Design review of a nanobody against a DUF86 domain-containing protein

The target, a DUF86 domain-containing protein from Pseudomonadota: MKEDRCNDYLGHIREAASDSCDFIRGMSQEEFLADKRTQKAVIMNLVIIGEAATKIMDQYPDFPAQHPQIPWRNMRGMRNRIAHGYFDVDLNVVWETVQTALPDLLDKLNAIA

The starting nanobody: QWQLVESGGGLVQAGGSLRLSCTASGFTLSSYHMGWYRQTAGNEREWVAFIYLGGSTDYADSVEGRFTISRDNAKNTVYLQMNSLKPEDTAVYYCAAVEWLGSPGDDADYWGQGTPVTVSS

Predicted complex (target, then binder):
Amino acid sequence: MKEDRCNDYLGHIREAASDSCDFIRGMSQEEFLADKRTQKAVIMNLVIIGEAATKIMDQYPDFPAQHPQIPWRNMRGMRNRIAHGYFDVDLNVVWETVQTALPDLLDKLNAIA
Amino acid sequence: QWQLVESGGGLVQAGGSLRLSCTASGFTLSSYHMGWYRQTAGNEREWVAFIYLGGSTDYADSVEGRFTISRDNAKNTVYLQMNSLKPEDTAVYYCAAVEWLGSPGDDADYWGQGTPVTVSS
Repeated sequence: MKEDRCNDYLGHIREAASDSCDFIRGMSQEEFLADKRTQKAVIMNLVIIGEAATKIMDQYPDFPAQHPQIPWRNMRGMRNRIAHGYFDVDLNVVWETVQTALPDLLDKLNAIA
Repeated sequence: QWQLVESGGGLVQAGGSLRLSCTASGFTLSSYHMGWYRQTAGNEREWVAFIYLGGSTDYADSVEGRFTISRDNAKNTVYLQMNSLKPEDTAVYYCAAVEWLGSPGDDADYWGQGTPVTVSS
């Protein structure tokens, strides 16, 4: 069912964003920069967010149009940037994304309900 | 449909100041990192100032201490205050929006049309 898959992709975004925030809970930025396991887990979640957002944008274009407050391009851009050169991704920027962008994204996604 | 529009450029004497503004329409500026870049004829664009989503800033060495980037999310606008201007600051200045995983020095994802600044000696 086409509508059911859109909700599935939204669920993937919520879960990956929430997990990323959880994985760094109680860490300092300095600790994150030294923790390669956590870095890789967070980056995988950013790819998941970007892939799910891309599926929504490609397969359900009316949904992003109805919810322009959701940063669809930013989410898709994460997948694209990581795919082009993940080792070039600035871990300070990853930290900023999890600290600032993902909590705001979760608030916006929860407001859709 | 989305736009970045720069303003505030012009001719100024060396040692002077200018304030550039950049207003976004069609999208929410607060969802992006924002940057100012500049370009002289025949050269690549270079980043000048960068403001992250969380409000921290970063500057190219050539302008640090002289330029200040700031943003007003309520007005959907980013600013560049340029003080102690030098002839070598002469360039077209571009406002740019950068997606979450972008950094200073990377190509920006979305660009304005540019506003020319000329600093005469």

The site was mostly helical, with hydrophobic target residues such as Leu46, Met78, Ile82 and Val94 alongside the polar Asn74, Arg81, Glu96 and Thr97. All structures and outcomes here are computed predictions, plausible but untested by experiment. Numbering is sequential along each chain and follows no antibody scheme.

In the starting binder's CDR3 loop, Trp100 and Leu101 both lay against target Met78 and its neighbours, while Asp106 formed a salt bridge with target Arg81. Ser31 and Tyr32 of CDR1 met target Asn74, and Tyr52, Leu53 and Gly54 of CDR2 covered target Glu96 and Thr100. Each round mutated the parent, meaning the best binder so far.

In round 1, the binder took on Tyr32→Asp, Gly55→Lys, Leu101→Thr and Asp107→Asn, and the predicted result was a large loss of binding. No reliable pose emerged. Leu101 had rested against target Leu46, Met78, Arg81, Ile82 and Val94, a largely greasy surface that a shorter, polar threonine would probably fill poorly, though the other mutations may have contributed.

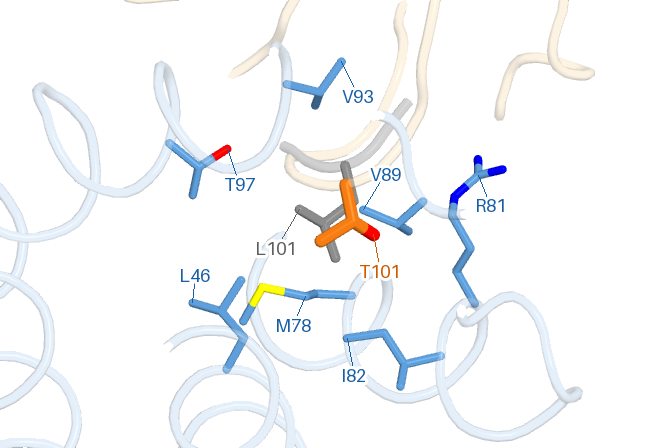
Leu101→Thr near target Leu46, Met78 and Ile82, with the old side chain gray, the new one orange and target residues blue. Throughout, dashed lines are the polar contacts of just the one model drawn; the text goes by what most predictions agree on, which may be fewer bonds.

Adding Tyr32→Pro, Ser103→Thr and Asp106→Ile in round 2 was expected to make binding much weaker. The variant could not be placed with confidence. Isoleucine could not have kept Asp106's salt bridge to target Arg81, and proline removed the aromatic ring beside target Asn74 while possibly straining CDR1.

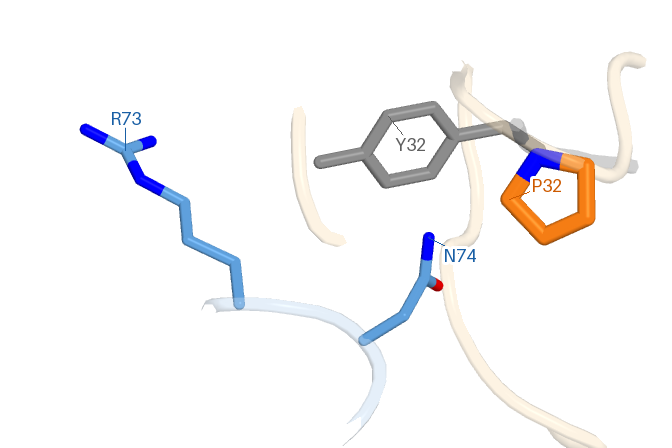
Tyr32→Pro, overlaid on the parent's pose, with target Arg73 and Asn74.

Computationally, the round 3 binder carrying Leu53→His, Trp100→Glu, Asp106→Gln and Tyr110→Asp bound far less favorably than the parent. Its position on the target was unresolved. Trp100 had spanned target Pro71, Asn74, Met75, Met78, Thr97 and Ala101, so trading its broad ring for a carboxylate was one plausible cause.

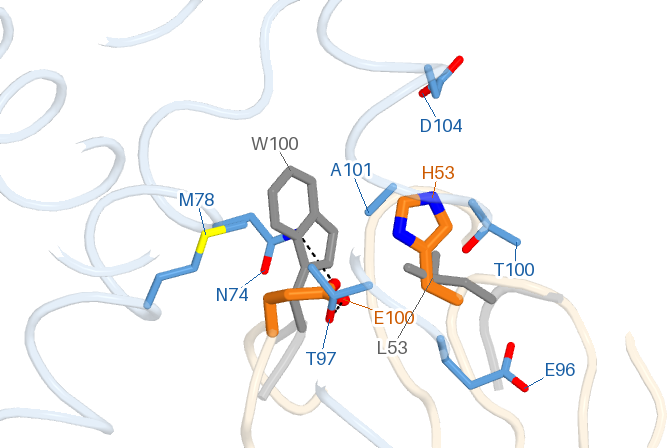
Trp100→Glu and Leu53→His with target Asn74, Met78, Thr97 and Thr100.

With Gly54→Ser and Ser103→Thr in round 4, the modelled result was a steep drop in binding. The backbone of Gly54 had hydrogen-bonded to target Glu96, and Ser103 in CDR3 had only grazed target Asp90 and Val93. The variant gave no dependable pose, and those contacts did not explain so large an effect.

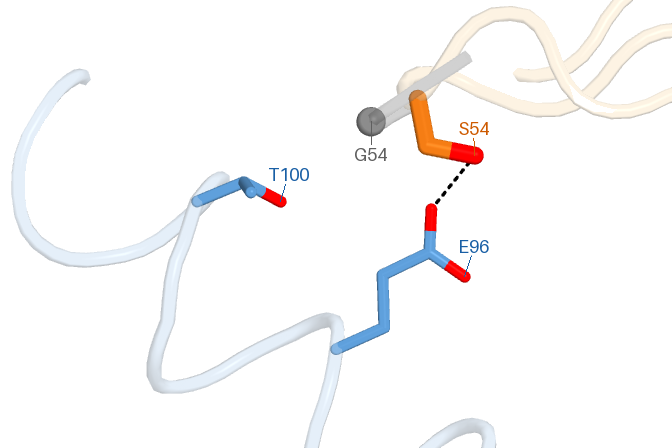
Gly54→Ser beside target Glu96 and Thr100.

Adding Ser31→Asp, Gly54→Ser and Pro104→Arg in round 5 was predicted to tighten binding. Where Pro104 in CDR3 had made no lasting contact, arginine formed a salt bridge and a backbone hydrogen bond with target Asp90 and leaned on target Asn92. Asp31 kept the backbone hydrogen bond to target Asn74, and Ser54 hydrogen-bonded to target Glu96. Engaging Asp90 may have outweighed the loss of binder Asp106's salt bridge to target Arg81, although no mutation was isolated. This variant became the parent.

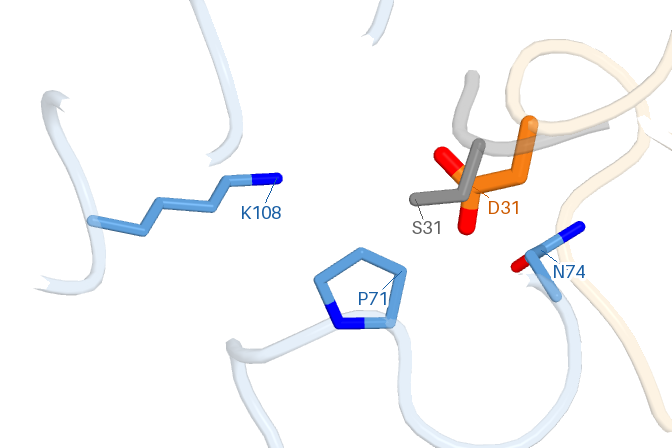
Ser31→Asp with target Pro71, Asn74 and Lys108.

In the computation for round 6, the binder carrying Leu101→Trp and Gly102→Trp bound much less favorably than the parent. No convincing complex formed. Leu101 had already sat against target Leu46, Met78 and Arg81, with Gly102 skimming the surface next to it, so two bulky rings probably overcrowded this stretch of CDR3.

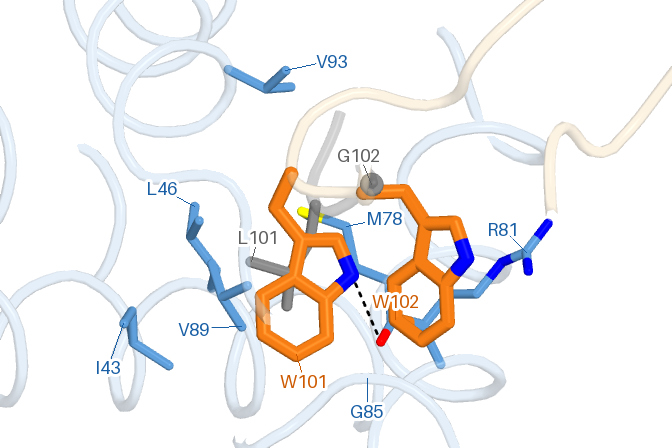
Leu101→Trp and Gly102→Trp among target Leu46, Met78, Arg81 and Val93.

When the binder took on Leu53→Asn and Arg104→Thr in round 7, the result was a large predicted loss of binding. The pose was uncertain. Threonine lacked the charge and reach that had paired Arg104 with target Asp90, and asparagine offered target Thr100 less nonpolar surface than leucine. Either could have mattered.

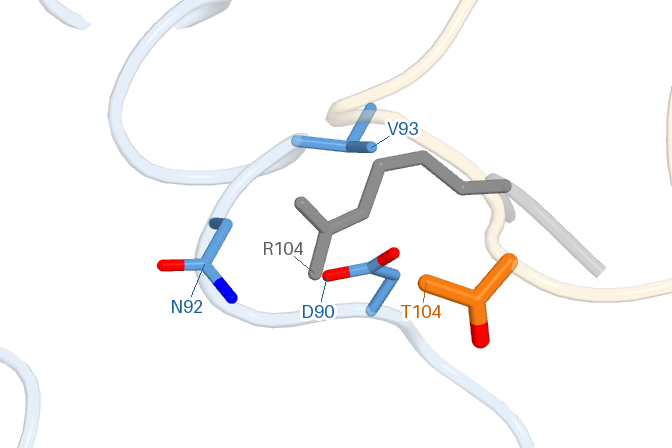
Arg104→Thr, overlaid on the parent's pose, with target Asp90, Asn92 and Val93.

Round 8 added His33→Gln and Trp100→Thr, which were expected to weaken binding sharply. His33 in CDR1 had touched target Val93 and Glu96 and hydrogen-bonded to target Thr97. No trustworthy pose showed whether glutamine could do the same, but threonine seemed too small to cover Trp100's footprint.

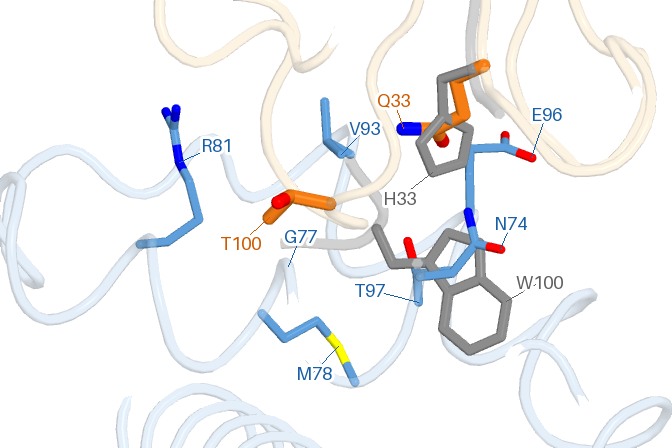
Trp100→Thr and His33→Gln, overlaid on the parent's pose, with target Asn74, Met78, Val93 and Thr97.

As modelled in round 9, the binder carrying Gly102→Lys and Tyr110→Val bound more favorably than the parent. Lys102 only brushed target Arg81 and Val93, and Val110, also in CDR3, gave up tyrosine's faint contact with target Arg73, so the benefit may have been indirect. Binder Asp106 took over the salt bridge to target Arg81 from binder Asp109, Leu101 reached target Thr97, and Ser54 gained a backbone hydrogen bond to target Glu96. Both mutations were carried forward.

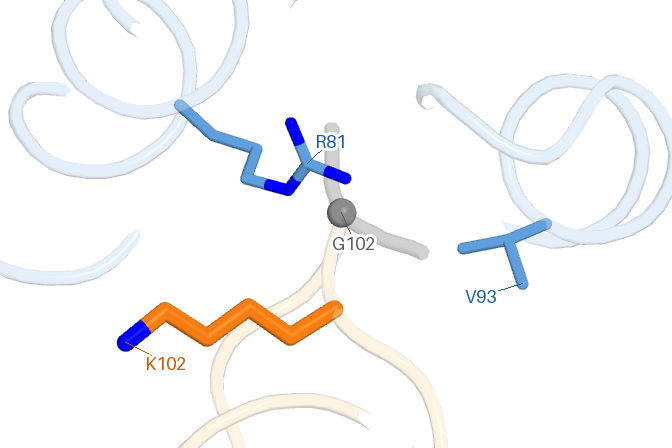
Gly102→Lys beside target Arg81 and Val93.

Round 10 brought His33→Leu, Tyr52→Asn, Leu101→Gln and Asp106→Gln, and the computed result was a heavy loss of binding. The variant found no settled placement. Likely costs included a polar amide at binder position 101, facing the target's hydrophobic patch, and the loss of the charge opposite target Arg81 and the ring against target Glu96.

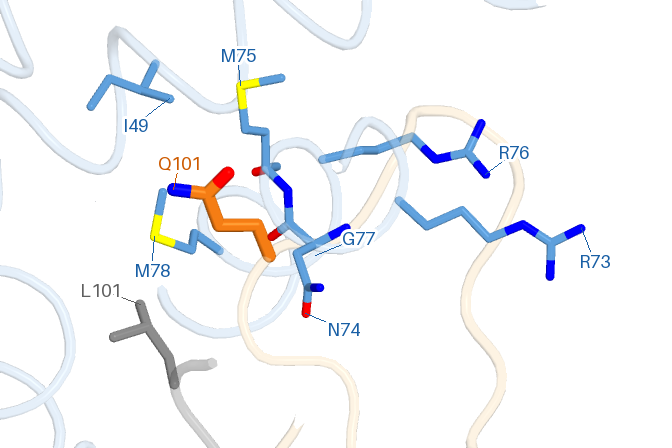
Leu101→Gln, overlaid on the parent's pose, with target Ile49, Met75 and Met78.

Adding Leu29→Ile, Asp31→Asn, Tyr32→Asn and Val98→Tyr in round 11 was predicted to strengthen binding. Asn32 hydrogen-bonded to target Asn74, against which tyrosine had simply rested. Neutral Asn31 removed a like-charge approach to target Asp104, but gave up a salt bridge to target Lys108 and the backbone bond to Asn74. Tyr98 grazed Asn74, and Ile29 had no stable contact. Elsewhere, framework Trp2 settled against Asn74 and binder Glu99 formed a salt bridge with target Arg73, suggesting a better fit along this edge. All four mutations entered the parent.

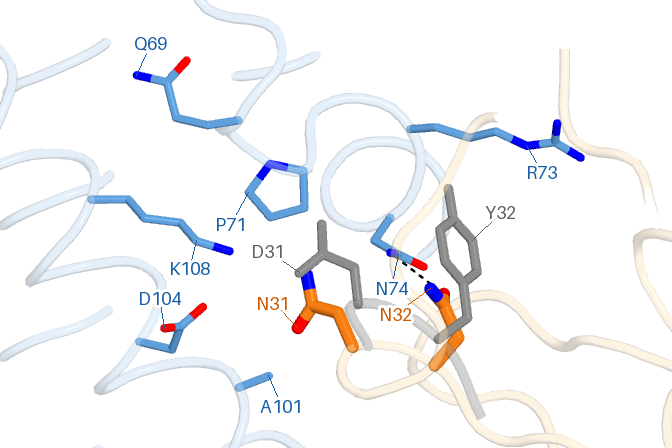
Asp31→Asn and Tyr32→Asn with target Arg73, Asn74, Asp104 and Lys108.

Computationally, the round 12 binder carrying Ser56→Asn, Ser103→Thr and Gly105→Ser bound comparably to the parent, which was retained. Asn56 in CDR2 gained a hydrogen bond to target Glu96, Thr103 sat more fully on target Asp90 and Val93, and Ser105 made no lasting contact. The added contacts may only have repaid the cost of displacing water. Thr103 was tolerated here, as Ser54 had been in round 5, so neither mutation alone readily accounted for round 4.

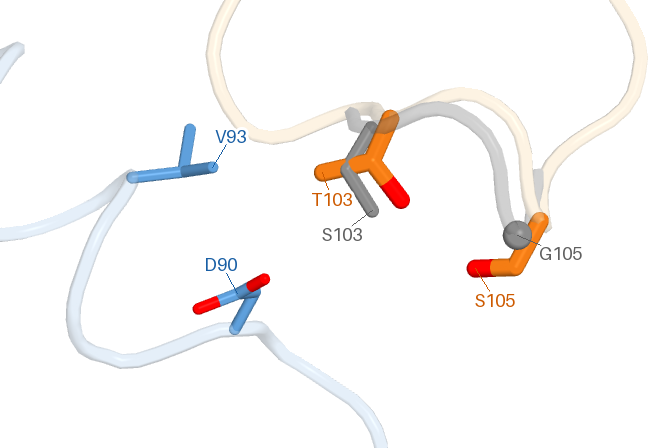
Ser103→Thr and Gly105→Ser with target Asp90 and Val93.

When the binder took on Asn32→Gln, Leu53→Asn, Leu101→Thr and Asp109→Phe in round 13, predicted binding fell greatly. No credible pose remained. Making both contacting leucines polar probably cost hydrophobic packing, and the longer glutamine may have misaligned the hydrogen bond to target Asn74.

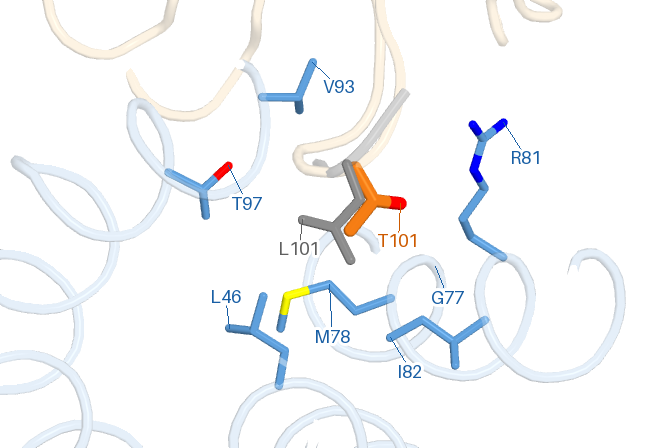
Leu101→Thr among target Leu46, Met78, Arg81 and Ile82.

Adding Leu53→Asp and Trp100→Leu in round 14 was expected to make binding far weaker. Leu100 kept the backbone hydrogen bond to target Asn74 and still touched target Met78, but lost tryptophan's packing against target Pro71, Thr97 and Ala101. Asp53 exchanged packing on target Thr100 for a hydrogen bond. Binder Asn31 gained contacts, while Trp2 left target Asn74 and Ser54 lost its backbone bond to target Glu96. Binder position 100 seemed to need breadth as well as hydrophobicity, although the new charge at 53 may also have hurt.

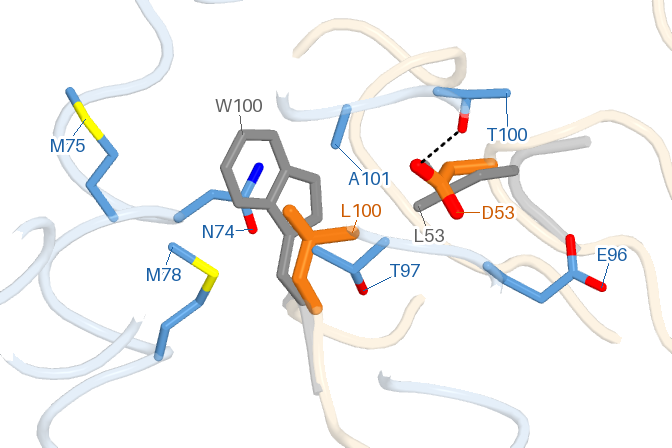
Trp100→Leu and Leu53→Asp with target Asn74, Met78, Thr97 and Thr100.

As computed in round 15, the binder carrying His33→Arg, Leu53→Tyr, Leu101→Ile and Ser103→Gly bound less favorably than the parent. Arg33 still met target Val93, Tyr53 shifted from target Thr100 to Glu96 and Thr97, and Gly103 lost serine's light contacts. Ile101 no longer reached target Leu46 or Val94, suggesting that even the branching of the side chain mattered in this patch.

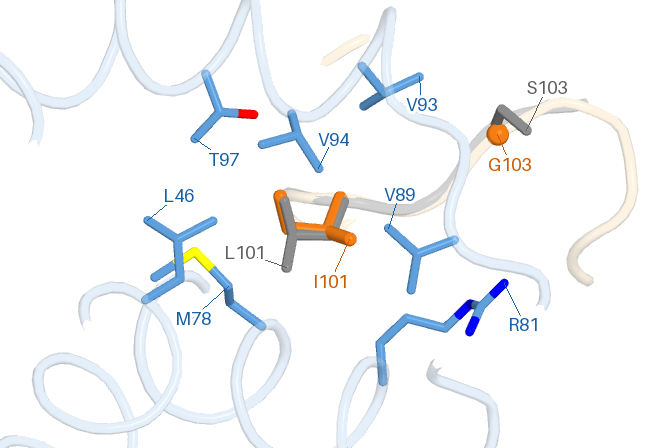
Leu101→Ile and Ser103→Gly with target Leu46, Met78, Val93 and Val94.

With Asn31→Ser, Asn32→Tyr, His33→Trp and Ser54→Gly in round 16, the modelled result was a large loss of binding. Ser31 regained a backbone bond to target Asn74, and Trp33 lay on target Val93 and Glu96. However, the hydrogen bonds from binder positions 32 and 54 disappeared, as did the packing of Trp2, Leu53 and Leu101 on target Asn74, Thr100 and Arg81, respectively. The larger rings may have shifted how the binder sat.

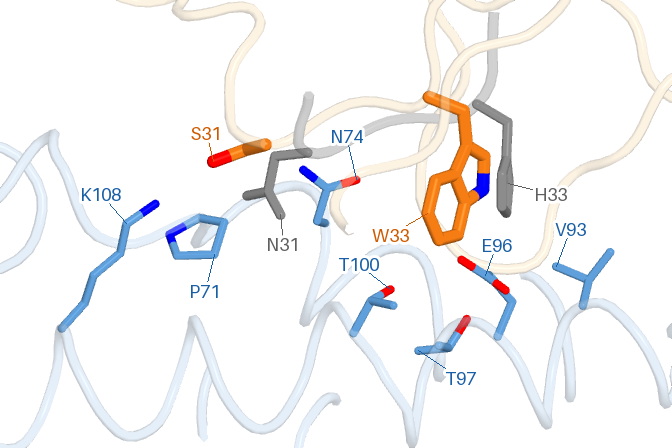
Asn31→Ser and His33→Trp with target Asn74, Val93 and Glu96.

Adding Asn31→Asp, Asn32→Tyr, Lys102→Gly and Ser103→Thr in round 17 was predicted to weaken binding greatly. Asp31 recovered its bonds to target Asn74 and Lys108 but again approached the like-charged target Asp104. Target Asn74 lost its hydrogen bond from binder position 32 and its contact with Trp2, while Gly102 gave up the packing that lysine by then made on target Arg81. Closer packing by Thr103, Glu99 and Trp100 apparently did not compensate.

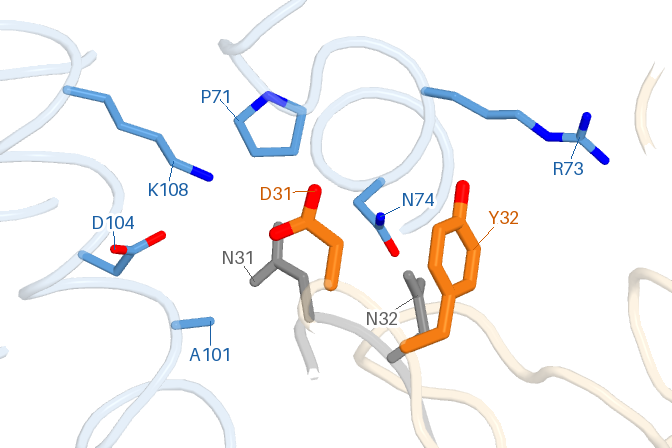
Asn31→Asp and Asn32→Tyr with target Asn74, Asp104 and Lys108.

The best design came from round 11 and was predicted to bind far better than the start, with a confidently modelled interface. It carried Leu29→Ile, Ser31→Asn, Tyr32→Asn, Gly54→Ser, Val98→Tyr, Gly102→Lys, Pro104→Arg and Tyr110→Val.

Its sequence: QWQLVESGGGLVQAGGSLRLSCTASGFTISNNHMGWYRQTAGNEREWVAFIYLSGSTDYADSVEGRFTISRDNAKNTVYLQMNSLKPEDTAVYYCAAYEWLKSRGDDADVWGQGTPVTVSS

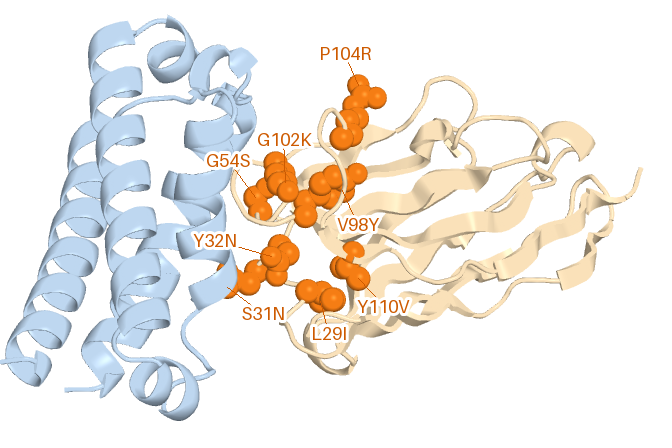
The final complex, with the target pale blue, the binder pale orange and side chains that differ from the start as orange spheres.

The predictions favored a binder anchored by CDR3, with a broad aromatic Trp100 across target Pro71, Asn74, Met78, Thr97 and Ala101, and an aliphatic Leu101 against target Leu46, Met78, Ile82 and Val94. Around that core they favored small hydrogen-bonding side chains, Asn32 for target Asn74 and Ser54 for target Glu96, and acids at binder positions 99 and 106 for target Arg73 and Arg81. Binder Trp2, His33, Tyr52, Leu53 and Lys102 supplied the remaining packing. Arg104 also seemed worth keeping, although its salt bridge to target Asp90 was not among the final design's main contacts.

The predictions disfavored smaller, polar or charged replacements for Trp100, and polar, bulkier or differently branched replacements for Leu101. Variants that replaced binder His33 or Leu53, neutralized Asp106 or restored Tyr32 also fared worse. Because every round combined mutations, these preferences were inferred from recurring patterns, with the best support at binder positions 100 and 101.